# Fitting helices to a glycine-rich surface

How does a binder grip a surface where many residues have almost no side chain? This site on the FAD-binding domain of Arabidopsis thaliana cytokinin dehydrogenase 7 combines glycine-rich loops, which expose polar backbone, with oily phenylalanines and charged glutamates.

Target sequence: NCVKPLAVVRPVGPEDIAGAVKAALRSDKLTVAARGNGHSINGQAMAEGGLVVDMSTTAENHFEVGYLSGGDATAFVDVSGGALWEDVLKRCVSEYGLAPRSWTDYLGLTVGGTLSNAGVSGQAFRYGPQTSNVTELDVVTGNGDVVTCSEIENSELFFSVLGGLGQFGIITRARVLLQPA

The starting design is a 76-residue helical minibinder: SPPTLEEIIKNFARQLKNSNLSLKEKFERLIEFQMLVASIIREEFEKQGDKEKAEEVIAAMMEILAKEQLKIFSSQ

Predicted structure:
């Protein structure tokens, strides 16, 4: 694909992404697409003349291990949508002895990118319980709103974004369940 | 005449939208369907030795399904 974007945005945080989305909305014709580690989301409009959001600059925005309340003490990690699975896996294993319950064959892909592509492309993503083991997301919507969603809060957004190929928003944080490594 | 793959995808999406399944169950069925469609397409085009074409077709079909995904989850 020889697609030439109008601009590439390198955000610091979700407000920068929201700003790019809102700017595109004011133009009425400008599209926005997210890019992670040099990979576009499959077949989605990397519209000629649109904005590309390079999520790599947000990679270190979130990394926090915690435990869900209740008697089971289930572990999770909050990670940036721009984080690479390679880095998440390495840190969880080496620092905590924990691992995601599943992961992609290509560890050089971003968390947000793989969760958006749930089932597309045999080289970029494999079907896996990654989407089944995510409990919460922060998303910048197509309106430029920053929204937290889960199975119980803003659930339509939650289920639409997972595997939605970036059509419903850009994932900025994901809460991923862990198990002993 | 047999339905096209696009018609199969749209029919699947409509049936899933109209079902009494929970949002989580609908999501799980959607993911399984995506993987099935991808595997069928890969198998067919790999017989022809054209892996690049398989991925192009998969991407096009998944765009159709993603557009239907909004309809599945938005009518709560």

All structures and outcomes here are computed, with nothing measured in a lab. Each mutant is made from and compared with the best design so far, called the template.

## Helix 2 and the end of helix 3

Under K24R, predicted binding to the target is better. Both lysine and arginine rest against the target's F159 and form a salt bridge to its E151, so local contacts don't explain the gain. Farther along helix 2, binder Q34 gains a hydrogen bond to the backbone of target G119, suggesting a subtly different seating. R24 joins the template.

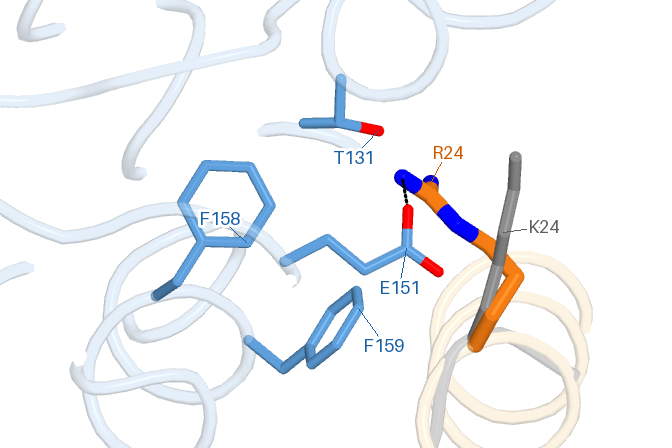
K24R, with the old side chain gray, the new one orange, and target residues including E151 and F159 blue. Here and below, any dashes link polar atoms that lie close in one sampled model; a bond that most other predictions lack is treated as absent in the text.

M35K plus K67N leaves an equally good binder in the model. Lysine touches target G119 as methionine does, and position 67 only grazes target Q167 either way. Neither change is kept.

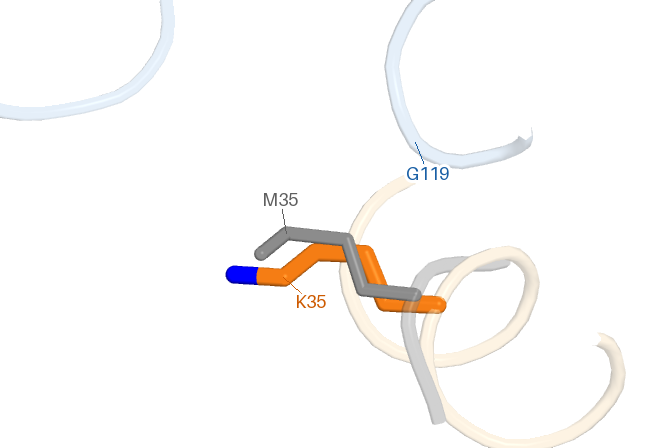
M35K beside target G119.

With L70M and S75L, the binder is predicted to hold on just as tightly. Methionine preserves the contact with target F168, while position 75 trades a backbone hydrogen bond to target E156 for packing against E156, S160 and F168. Binder Q34 loses its hydrogen bonds to the target, perhaps offsetting that packing. The template stands.

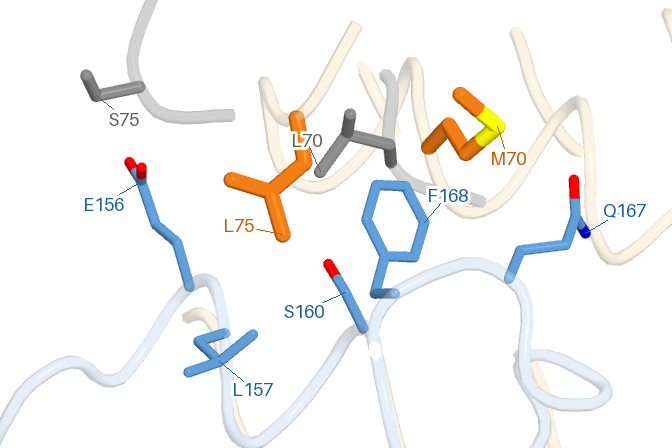
L70M and S75L near target E156, S160 and F168, with the old binder overlaid on the new pose.

Under Q34R and S39A, computed binding is essentially unaffected. Arginine keeps glutamine's hydrogen bond to the target backbone at G163 and swaps the one at G119 for N117, plausibly an even trade. Position 39 makes no lasting contact, and the pair is set aside.

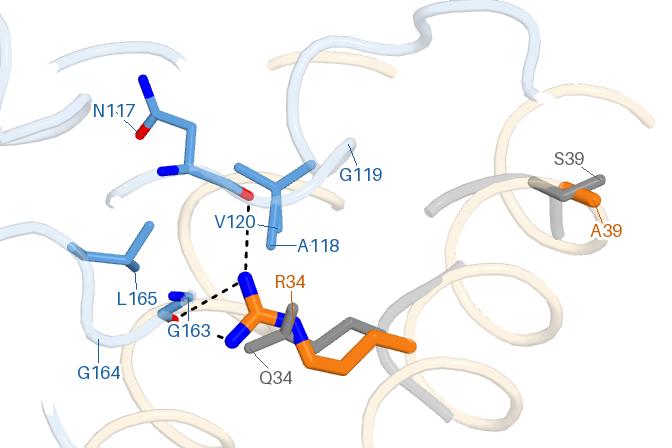
Q34R and S39A, shown with target N117, G119 and G163.

L70W with S75Y yields a binder of about the same predicted strength. Tryptophan spreads from target F168 onto E156 and S160, but tyrosine gives up serine's hydrogen bond to E156 and finds no regular partner. The extra bulk is not carried forward.

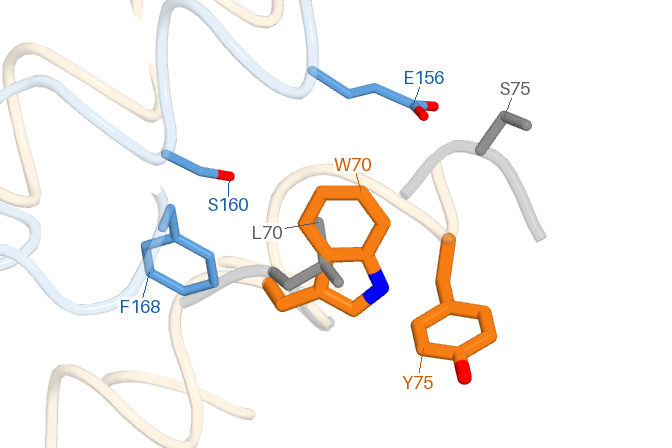
L70W and S75Y with target E156, S160 and F168.

With R42L and F73R, the binder is expected to bind far less tightly, and the pair is dropped. In the template, R42 hydrogen-bonds to the backbone of target V120, and F73 lies against target F159 and S160. The mutant cannot be placed reliably. Removing a hydrogen-bond donor or putting charge against an oily patch could each be responsible.

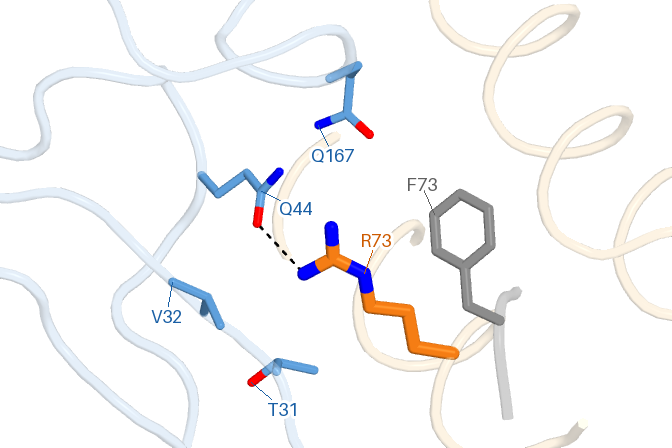
F73R with target T31, V32, Q44 and Q167, the old binder overlaid on the new pose.

## Around the target's F159 and glycine loops

Under L23A and I40T, modelled binding is slightly better. Alanine still reaches target F159 despite being smaller than leucine, and position 40 has no steady contact before or after. The contacts offer no clear cause, but both changes enter the template.

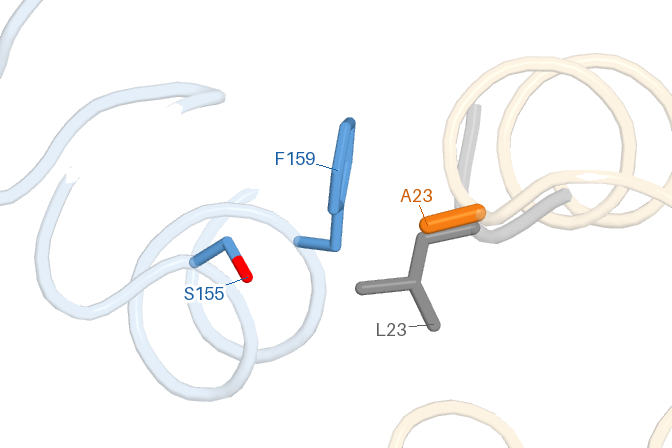
L23A beside target S155 and F159.

Q34R with F45Y makes for a weaker predicted binder and is discarded. Arginine again moves a hydrogen bond from target G119 to N117, and it gives up glutamine's packing on G119 and V120. Position 45 stays out of regular contact, so the disturbed loop fit is a plausible, unproven cause.

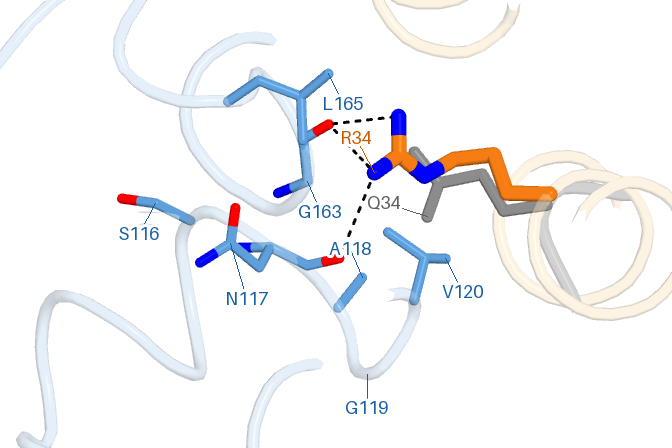
Q34R among target N117, G119, V120 and G163.

With I31M and Q34R, the modelled binder appears to bind just as tightly. Methionine loses isoleucine's packing on target P129 and only brushes its new neighbours. Arginine bonds to the target backbone at N117, A118 and G163, which may compensate. The template is unchanged.

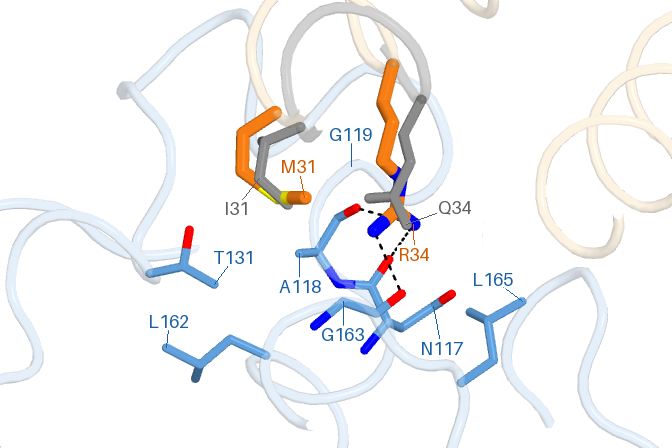
I31M and Q34R near target N117, A118, T131 and G163.

Under Q69N and F73H, predicted binding is worse. Glutamine hydrogen-bonds to the target backbone at F159, S160 and L162, whereas the shorter asparagine reaches only F159. Histidine still meets F159, but with a more polar ring than phenylalanine's. Either difference could matter, and neither change stays.

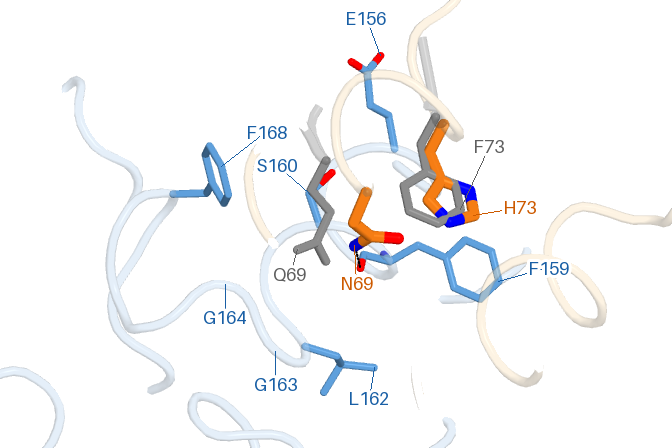
Q69N and F73H beside target F159, S160 and L162.

A23W with A59Y produces a stronger binder in the prediction. Where alanine touches only target F159, tryptophan also covers S155 and E156. At position 59, alanine skims target Q44, and tyrosine extends that light contact to the target's N42, G43 and L165. Broader coverage may be the benefit, and both changes are adopted.

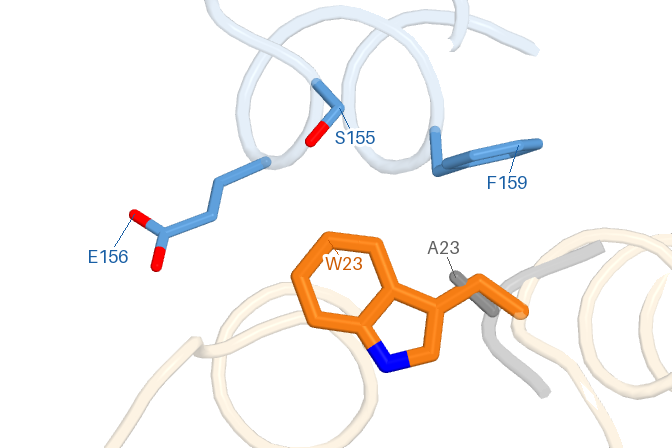
A23W against target S155, E156 and F159.

## The middle of helices 2 and 3

With Q34R and Y59A, the binder is predicted to bind less tightly. Arginine leaves target G119 and V120 for A118, F125 and Y127, while retaining the bond to G163. Alanine gives up tyrosine's light contacts and merely grazes target V120. The effects can't be separated, and the template stays.

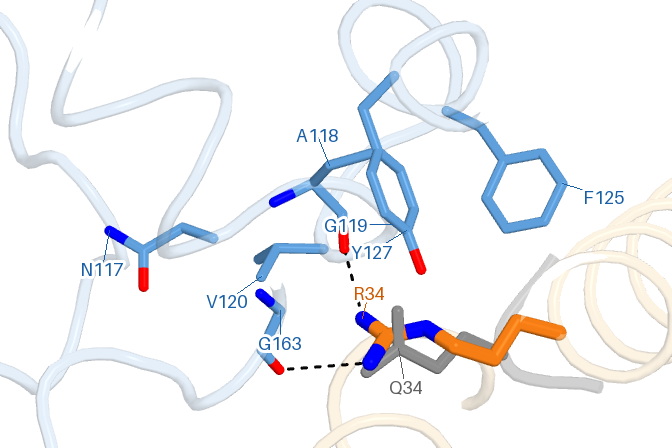
Q34R with target A118, F125, Y127 and G163.

Under Y59A and Q69N, computed binding is far worse. The pair removes the ring near target N42 and shortens the side chain that bonds to the target backbone at F159, S160 and L162. Disturbing helix 3 in both places may unseat it, though the mutant's placement is too uncertain to tell. Neither is retained.

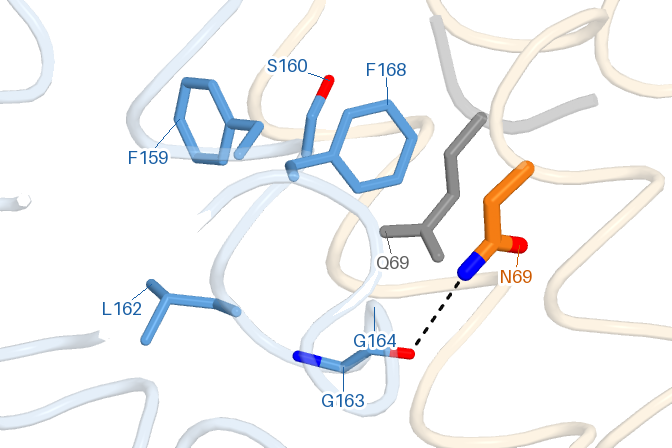
Q69N shown with target F159, S160 and L162.

Q34S plus M35Y leaves a weaker binder in the model, and its pose shifts. Serine loses glutamine's bonds to target G119 and G163 and sits against R126, while position 35 moves from target G119 to F125. Helix 2 seems to slide along the loop, and the pair is dropped.

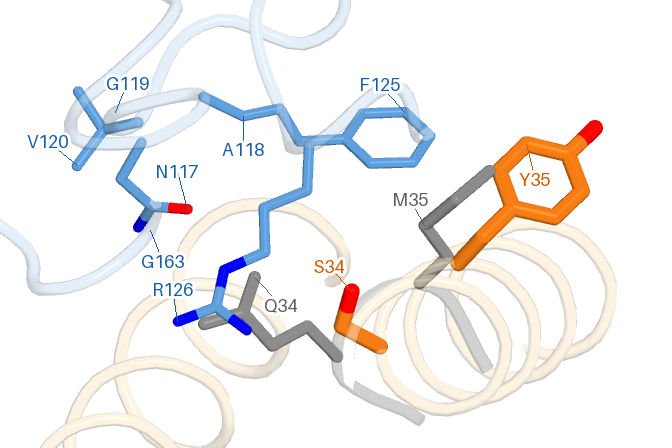
Q34S and M35Y near target G119, F125 and R126.

With Q34R and I72V, expected binding is again less tight. Arginine still touches target G119 and bonds to G163, but lacks glutamine's hydrogen bond to G119 and contact with V120. Position 72 has no steady target partner, though an indirect effect is possible. The template holds.

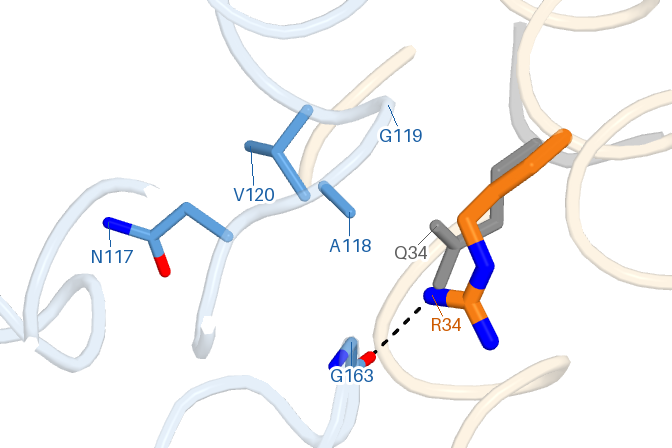
Q34R beside target G119, V120 and G163.

## Around the target's S160 and F168

Under W23N and Q69N, predicted binding is better. Binder N23 keeps only target F159 from tryptophan's footprint. Binder N69 retains the backbone bond to target S160, loses those to F159 and L162, and adds packing on F168. Binder F73 also gains contact with target E156 and S160, so the smaller side chains may let this end settle differently. Both are kept. Q69N also appears in poorer mutants, so its effect may depend on its partners.

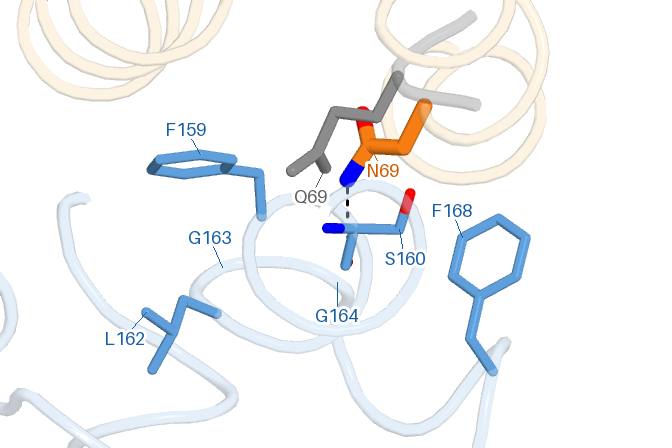
Q69N beside target S160 and F168.

L70M alone leaves an equally good predicted binder. Methionine keeps leucine's contact with target F168, adds packing on E156 and S160, and gains a backbone hydrogen bond to S160. Binder I31 meanwhile loses contact with target P129. The added contacts bring no net benefit, so leucine remains.

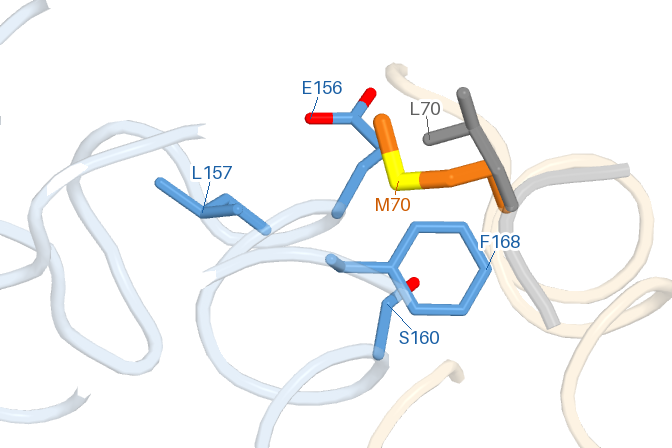
L70M among target E156, S160 and F168.

## What this target wants

The best design carries L23N, K24R, I40T, A59Y and Q69N. It is predicted to bind far better than the start, with moderate confidence in the modelled interface.

Final sequence: SPPTLEEIIKNFARQLKNSNLSNREKFERLIEFQMLVASTIREEFEKQGDKEKAEEVIYAMMEILAKENLKIFSSQ

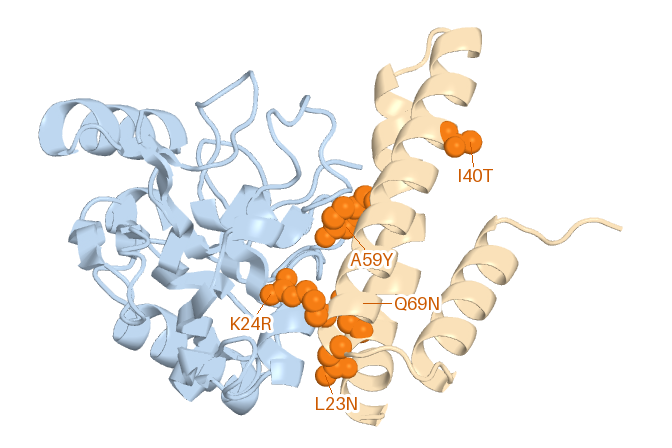
The final complex, with the target pale blue, the binder pale orange and side chains that differ from the start as orange spheres.

The predictions favor nonpolar cover for the target's oily patches: binder F27 and F73 on target F159, leucine or methionine at 70 on target F168, and binder I31, M62 and A66 on target P129, V120 and L165, respectively. Beside target E151, arginine at 24 is preferred to lysine, the only gain traced to a single change.

For the exposed backbone, they favor hydrogen-bond donors: binder Q34 for target G119 and G163, binder R42 for target V120 and S121, and an amide at 69 for target S160, best as asparagine alongside binder N23. Binder Y59 bonds to the backbone of target N42 in the final model, and the mutants that remove it fare worse.

The predictions discourage replacing Q34, or making position 73 polar or charged, although those changes always come with others. Extra bulk at 70 and 75 brings no predicted gain, even when it touches more of the target.